# A minibinder against a bacterial DUF2203 family protein

The target was a bacterial protein of the DUF2203 family.

Target sequence: MSNVFHINSRRTFSEDDARSLLPVVRRITDQAVRSSSEIQEQLRWVPKEEALYHRLTKQLESIIRTWASKISRLGCGPRGIWLVDFDAGNGWFSWRYGDDDLNFFTSNQISRGVASSAFEELLS

Starting binder: NSKPLTKEEVEENKEYIEFVFSFVKEMIENGEEGVEEDLENAFDLAMRTAGKNPELAKLVKKTAKQLYELIEEMKAQ

A model of the two together, with the target as the first chain:
Amino acid sequence: MSNVFHINSRRTFSEDDARSLLPVVRRITDQAVRSSSEIQEQLRWVPKEEALYHRLTKQLESIIRTWASKISRLGCGPRGIWLVDFDAGNGWFSWRYGDDDLNFFTSNQISRGVASSAFEELLS
Amino acid sequence: NSKPLTKEEVEENKEYIEFVFSFVKEMIENGEEGVEEDLENAFDLAMRTAGKNPELAKLVKKTAKQLYELIEEMKAQ
């Protein structure tokens, strides 16, 4: 499986670049949130023993993988469900679904956000 | 600063610009609100990505003009 090699196209962003791209990131994420919420709602009513439960779970995973792929192709880092980093060189901007704006962190003041092992495994 | 892009870099930046605009186009076609501001932001990012390369700058301006026209067409429906 080699398609993982092409998901993470890292770019370095100025504040202006990150703010200019943020509306696209919000829209992509909003679509994924809505689709995953539909699947999660269906899963409430499906017994875990049913083949449908497995298919819906795989569909949910596919939504998340597609979201992460789009975020990576924009040059951003998908760091968790629904968490996005914009590398700025000496720091990064961070955004999670529901945030009003970017949050800036410097590398020498705070440890950079790292995706959980579970999230990284999901994306592999 | 004024270092010319390689042919590969021009193609990579072209693909990036087209990819960003593809999402704005989808927003417009879906009739979503606030698309003018989103297009303006995407245009600004795309122009910075094009830098001093005249071929990329022409692409950005042409694409943005087409999308502004699409917004007006959607308003007329």
């Amino acid at each position: 499986m080699s398609n993982v090699f092409h998901i993470n196209s890292r770019r370095t962003f100025s504040e202006d670049d990150a703010r200019s791209l943020l509306p696209v990131v919000r829209r992509i994420t909003d679509q994924a949130v809505r689709s995953s919420s539909e699947i999660q709602e269906q899963l409430r009513w499906v017994p875990k023993e049913e083949a449908l439960y497995h298919r819906l779970t795989k569909q949910l995973e596919s939504i998340i993988r597609t979201w992460a792929s789009k975020i990576s192709r924009l040059g951003c880092g998908p760091r968790g469900i629904w968490l996005v980093d914009f590398d700025a060189g000496n720091g990064w901007f961070s955004w999670r679904y529901g945030d009003d704006d970017l949050n800036f962190f410097t590398s020498n003041q705070i440890s950079r956000g790292v995706a959980s092992s579970a999230f990284e495994e999901l994306l592999s | 600063n004024s270092k010319p892009l390689t042919k590969e870099e021009v193609e990579e930046n072209k693909e990036y610009i087209e990819f960003v605009f593809s999402f704005v186009k989808e927003m417009i076609e879906n009739g979503e609100e606030g698309v003018e501001e989103d297009l303006e932001n995407a245009f600004d990012l795309a122009m910075r990505t094009a830098g001093k390369n005249p071929e990329l700058a022409k692409l950005v301006k042409k694409t943005a003009k087409q999308l502004y026209e699409l917004i007006e067409e959607m308003k007329a429906q």

All structures and effects on binding described here were computed, and none was measured in the laboratory.

## Round 1: Phe19Leu, Phe23Gln and Leu45Ile

These binder mutations came out far behind the parent (the best design so far) in the prediction. In the first helix, Phe23 had lain against target Val24, Ile28 and Lys70, whereas polar Gln23 reached only Ile28. Leu19 kept its target partners, but Ile45, in the second helix, left target Asp17, and binder Arg48 lost its hydrogen bonds. Either helix could have been responsible.

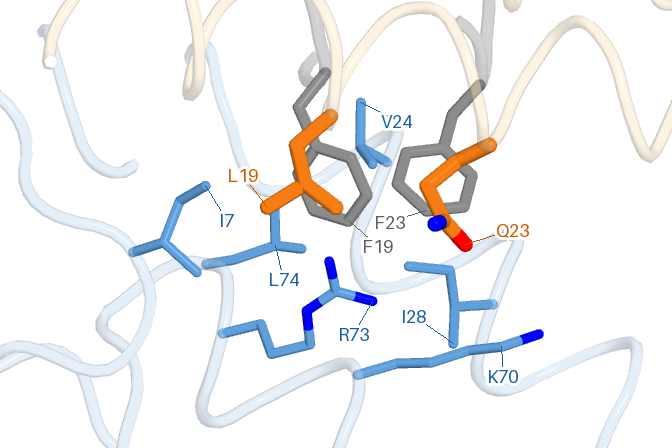
Phe19Leu and Phe23Gln near target Val24, Ile28, Lys70, Arg73 and Leu74, with old side chains gray, new ones orange and target residues blue. Only one of the repeated predictions is pictured each time, with dashes for its possible hydrogen bonds; the text counts only contacts that most of the models share.

## Round 2: Phe23Leu, Met27Arg and Glu33Pro

By the model, this variant was much less likely to bind. It could not be placed reliably, so its contacts were unknown. Plausibly, leucine covered less of the surface beneath Phe23, or the arginine replacing Met27 was repelled by target Arg27. Proline may also have constrained the binder's loop.

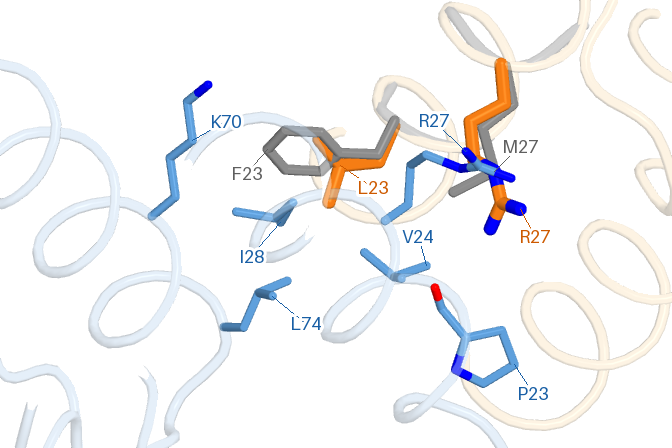
Phe23Leu and Met27Arg, laid onto the parent's pose near target Val24, Arg27, Ile28 and Lys70.

## Round 3: Ala42His, Arg48Met and Thr49Glu

The prediction put these second-helix mutations far behind the parent. Again no dependable binding arrangement emerged. Ala42 and Thr49 had only grazed the target, but Arg48 had formed a salt bridge with target Asp17 and hydrogen bonds to Ser20 and the Asp16 backbone. Methionine could supply none of these, making it a reasonable but unproven suspect.

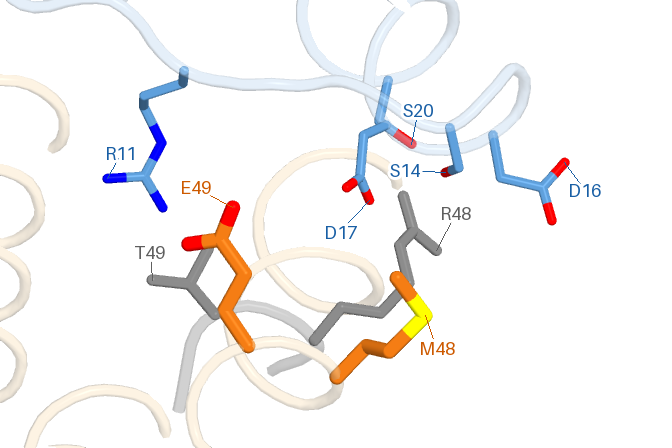
Arg48Met and Thr49Glu, overlaid on the parent's pose beside target Arg11, Asp16, Asp17 and Ser20.

## Round 4: Glu33Arg

Glu33Arg came out behind in the prediction. This loop residue had scarcely met target Arg27, and the arginine gained a backbone hydrogen bond to it. That contact did not explain the setback, although turning a negative charge positive near a target arginine may have been unfavorable.

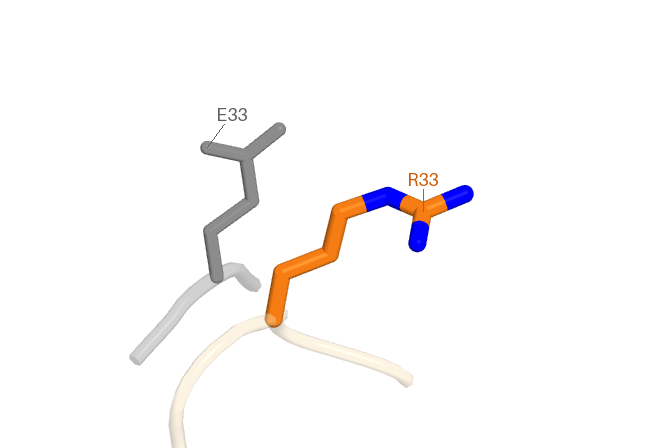
Glu33Arg, with no target residue near enough to be drawn.

## Round 5: Asp38Ile

Asp38Ile made the binder more likely to bind, by the model, and was carried forward. Asp38, in the second helix, had merely brushed target Pro23, while isoleucine rested against target Arg27. An arginine has a hydrocarbon stem beneath its charged tip, and covering that stem with a nonpolar side chain may have supplied the gain.

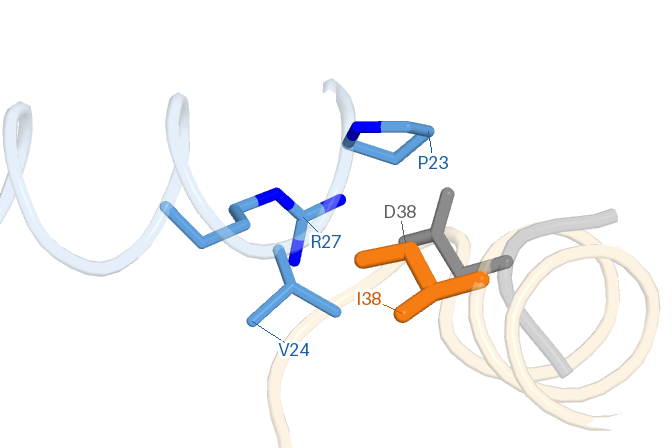
Asp38Ile beside target Pro23, Val24 and Arg27.

## Round 6: Gly34Asp and Asn41Ser

This pair came out ahead in the prediction and became the new parent. The contacts offered little explanation. In the loop, Asp34 stayed as marginal to target Arg27 as glycine had been, and in the second helix, Ser41 lay against target Ser20 and Pro23 just as asparagine had. Neither mutation could be credited alone.

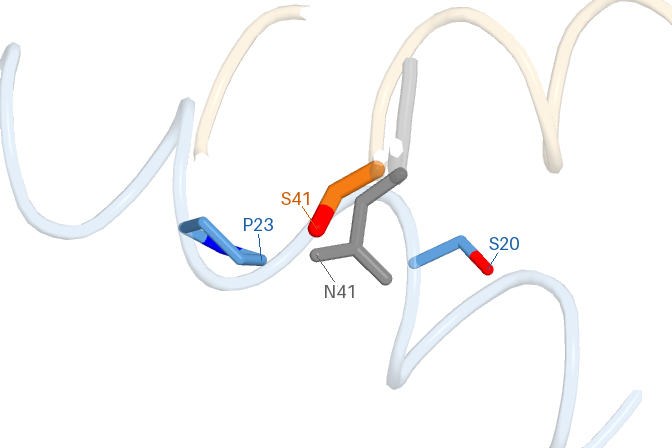
Asn41Ser next to target Ser20 and Pro23.

## Round 7: Tyr16Asp, Val20Leu and Ala42Ser

With these mutations, binding became far less likely by the model. Tyr16, in the first helix, had packed against target Arg11 and Leu74 and hydrogen-bonded to the Leu74 backbone. Aspartate exchanged all this for a salt bridge with target Arg10. Leu20 reached target Val24, and Ser42 remained peripheral. The new contacts seemed poor compensation for the tyrosine's packing.

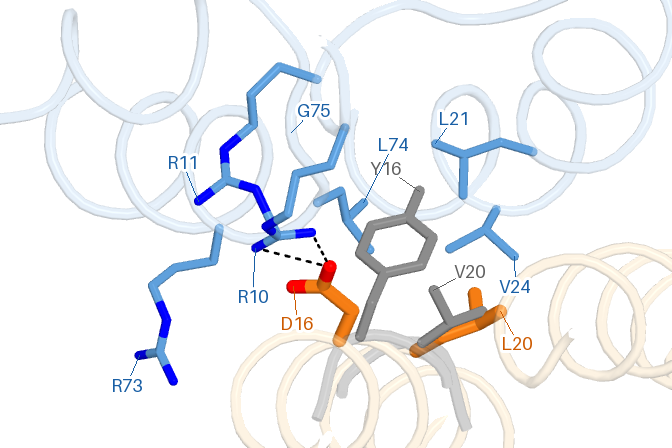
Tyr16Asp and Val20Leu among target Arg10, Arg11, Leu21, Val24 and Leu74.

## Round 8: Tyr16Gly and Asp34Asn

The variant fell far behind its parent in the prediction. Neither new residue held a lasting contact with the target, and binder Met27 slipped off target Val24. Since Asp34 had hardly been engaged, the likelier cause was glycine, which left no side chain against target Arg11 and Leu74 and also tends to destabilize helices.

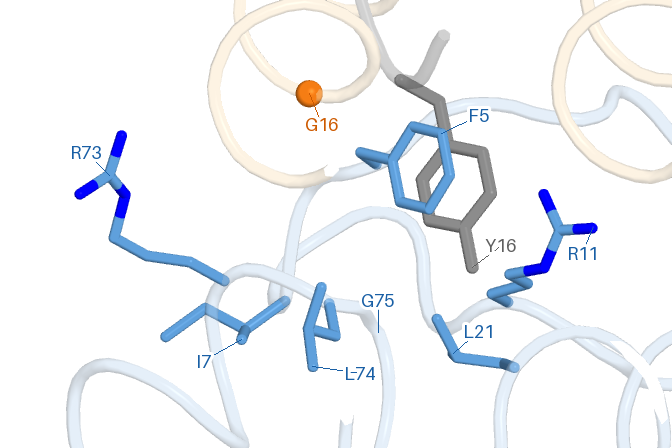
Tyr16Gly near target Arg11, Leu21, Arg73 and Leu74.

## Round 9: Thr49Asp

Thr49Asp came out about level in the prediction, and the parent stayed. Where threonine had only skimmed target Arg11, aspartate formed a salt bridge with it and touched target Phe5. Binder Glu9 and Glu12 also reached the target's N-terminal segment. However, the new carboxylate sat near target Asp17, and repulsion may have offset these additions.

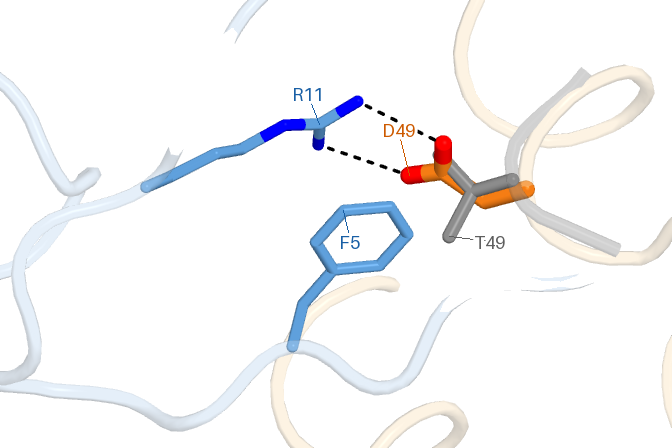
Thr49Asp with target Phe5 and Arg11.

## Round 10: Phe19Ile, Val35Thr and Thr49Ile

Together these mutations came out ahead in the prediction, and all were kept. Ile19 preserved the contact with target Arg73, while Thr35 and Ile49 stayed on the fringe. The visible gains lay elsewhere: binder Phe23 reached target Arg73, and binder Met27 reached Ile28. A smaller residue at 19 may have let the first helix settle more closely, though that mutation was not tested alone.

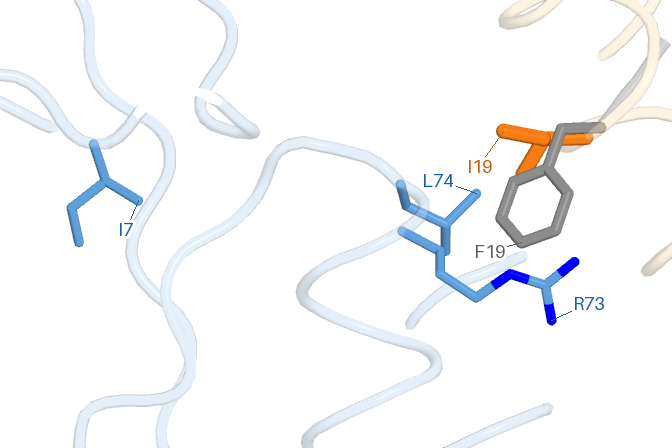
Phe19Ile near target Ile7, Arg73 and Leu74.

## Round 11: Glu26Lys, Glu32Ala and Glu33Gln

The model rated this variant much less likely to bind. It found no trustworthy position for the binder. In the parent's loop, Glu32 had made a salt bridge with target Arg27 and a hydrogen bond to Gln31, both impossible for alanine. Glu26Lys also put a positive charge where glutamate had bordered target Lys70. Removing so much negative charge probably suited this basic surface poorly.

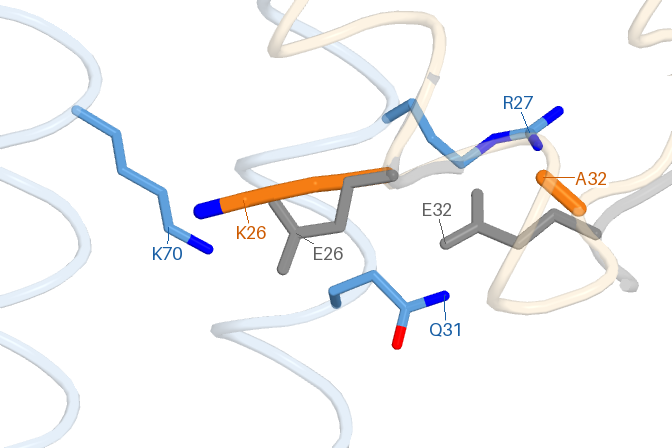
Glu32Ala and Glu26Lys, superimposed on the parent's pose near target Arg27, Gln31 and Lys70.

## Round 12: Tyr16Leu, Leu45Met and Arg48His

Predicted binding was essentially unchanged, so the parent was retained. Leu16 still lay against target Arg11 and Leu74 without tyrosine's hydrogen bond, suggesting that bulk mattered more than the hydroxyl. Met45 kept hold of target Leu21, and His48 hydrogen-bonded to target Asp17 in place of the salt bridge. Each replacement preserved part of its predecessor's role, while neighboring contacts were both gained and lost.

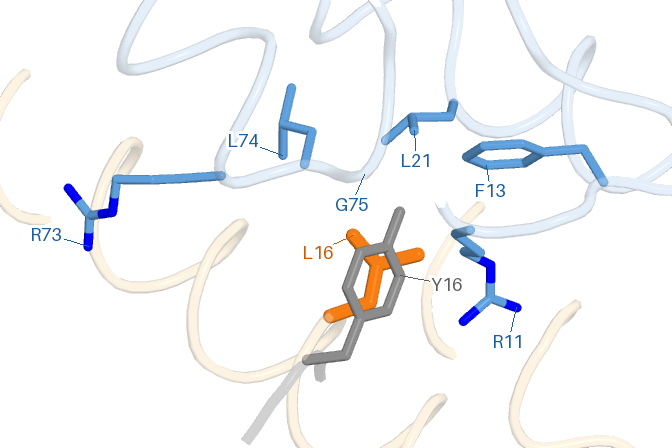
Tyr16Leu among target Arg11, Phe13, Leu21 and Leu74.

## Round 13: Lys14Arg, Met27Phe and Ser41Asn

This set finished roughly even with the parent in the prediction and was not adopted. Binder position 14 remained unengaged. Phe27 covered target Val24, Arg27 and Ile28 as methionine had, so this patch seemed to accept either large nonpolar residue. Asn41 kept serine's partners, and the even result left the value of Asn41Ser in round 6 uncertain.

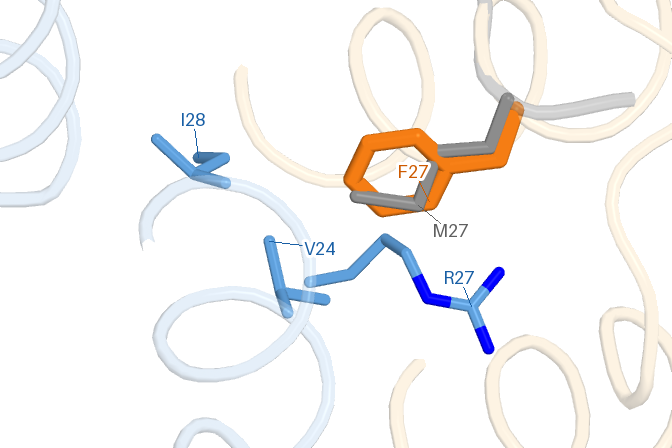
Met27Phe against target Val24, Arg27 and Ile28.

## Round 14: Phe23Met, Ile38Lys and Ile49Met

These mutations left the design far behind in the prediction. The binder moved, with Met23 meeting target Glu61, Lys38 bonding to the target's Ser124 backbone and Met49 grazing Ile81. Gone were the contacts of Phe23 with target Ile28, Lys70, Arg73 and Leu74, and of Ile38 with Val24 and Arg27. Losing the ring, or bringing lysine toward target Arg27, could have dislodged it.

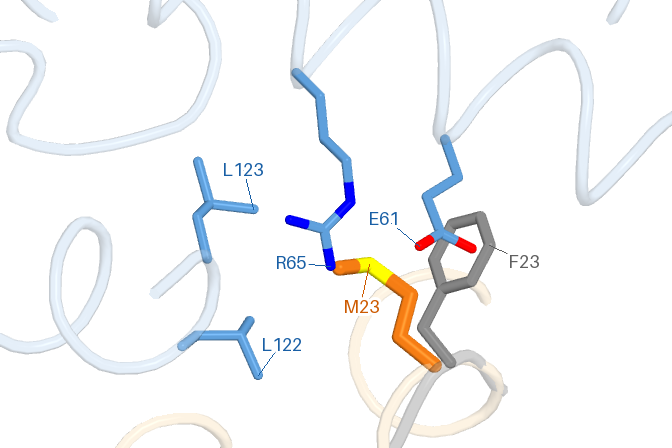
Phe23Met, with the old binder laid onto the new pose near target Glu61, Arg65, Leu122 and Leu123.

## Round 15: Leu45Arg

By the model, Leu45Arg was less likely to bind than the parent. Leucine had packed against target Asp17 and Leu21. Arginine formed a salt bridge with Asp17 and touched target Phe13, but abandoned Leu21 and approached the positive charge of target Arg11. Lost nonpolar packing and added repulsion apparently outweighed the ion pair.

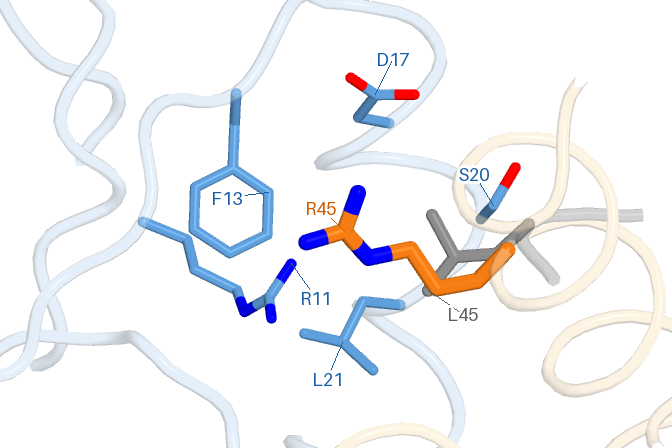
Leu45Arg among target Arg11, Phe13, Asp17 and Leu21.

## Round 16: Ile19Phe, Thr35Val and Ile38Asp

Returning these positions to their starting residues put the design far behind in the prediction. Asp38 gained a salt bridge with target Arg27 but gave up isoleucine's packing there and on Val24. Phe19 added target Leu74, and Val35 stayed marginal, while binder Phe23 lost target Arg73 and Met27 lost Ile28. This was consistent with the readings of rounds 5 and 10, without separating them.

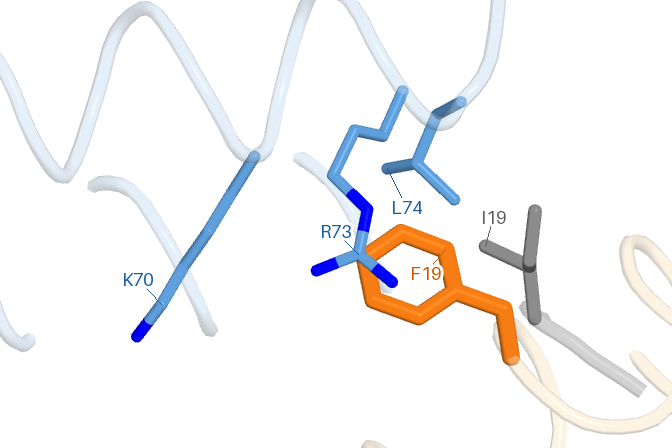
Ile19Phe beside target Lys70, Arg73 and Leu74.

## Round 17: Glu26Met and Leu45Val

The model judged this pair far less likely to bind. Met26 had no stable partner, and Val45 retained target Asp17 but not Leu21. The binder shifted, pulling its Ile38 off target Val24 and its Ser41 off Ser20. Valine may have been too short to seat the second helix, although losing the negative charge near target Lys70 could also have contributed.

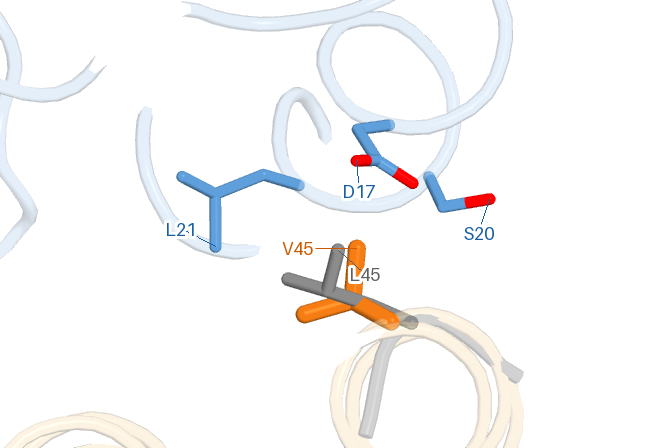
Leu45Val near target Asp17, Ser20 and Leu21.

## The final design

The best design was that of round 10, carrying Phe19Ile, Gly34Asp, Val35Thr, Asp38Ile, Asn41Ser and Thr49Ile. It came out far ahead of the starting binder in the prediction, with a confidently modelled interface.

Final binder: NSKPLTKEEVEENKEYIEIVFSFVKEMIENGEEDTEEILESAFDLAMRIAGKNPELAKLVKKTAKQLYELIEEMKAQ

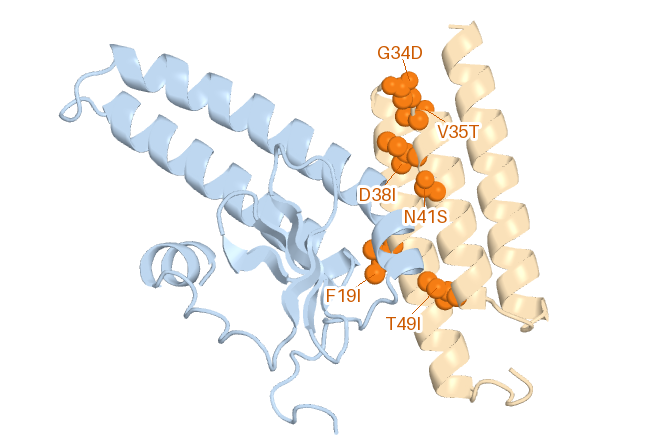
The final complex, with the target pale blue, the binder pale orange and side chains that differ from the start as orange spheres.

## What this target wants from a binder

The predictions favored nonpolar packing along both binder helices. In the first, they favored a bulky residue at 16 (tyrosine or leucine) against target Arg11 and Leu74, and methionine or phenylalanine at 27 over target Val24, Arg27 and Ile28. Phe23 spanned target Ile28, Lys70, Arg73 and Leu74, and every variant replacing it fell far behind, though each carried other mutations. Isoleucine at 19 appeared to suit it as a neighbor.

In the second helix, isoleucine at 38, against target Val24 and Arg27, gave the only improvement traceable to a single mutation. Leucine or methionine at 45 maintained contact with target Leu21. Polar support came from arginine or histidine at 48, facing target Asp17, and from loop residue Glu32, facing target Arg27 and Gln31.

The predictions argued against glycine or aspartate at 16, charged residues at 38 or 45, possibly beta-branched residues at 45, and added positive charge near target Arg27. Above all, they did not favor trading nonpolar packing for a new salt bridge.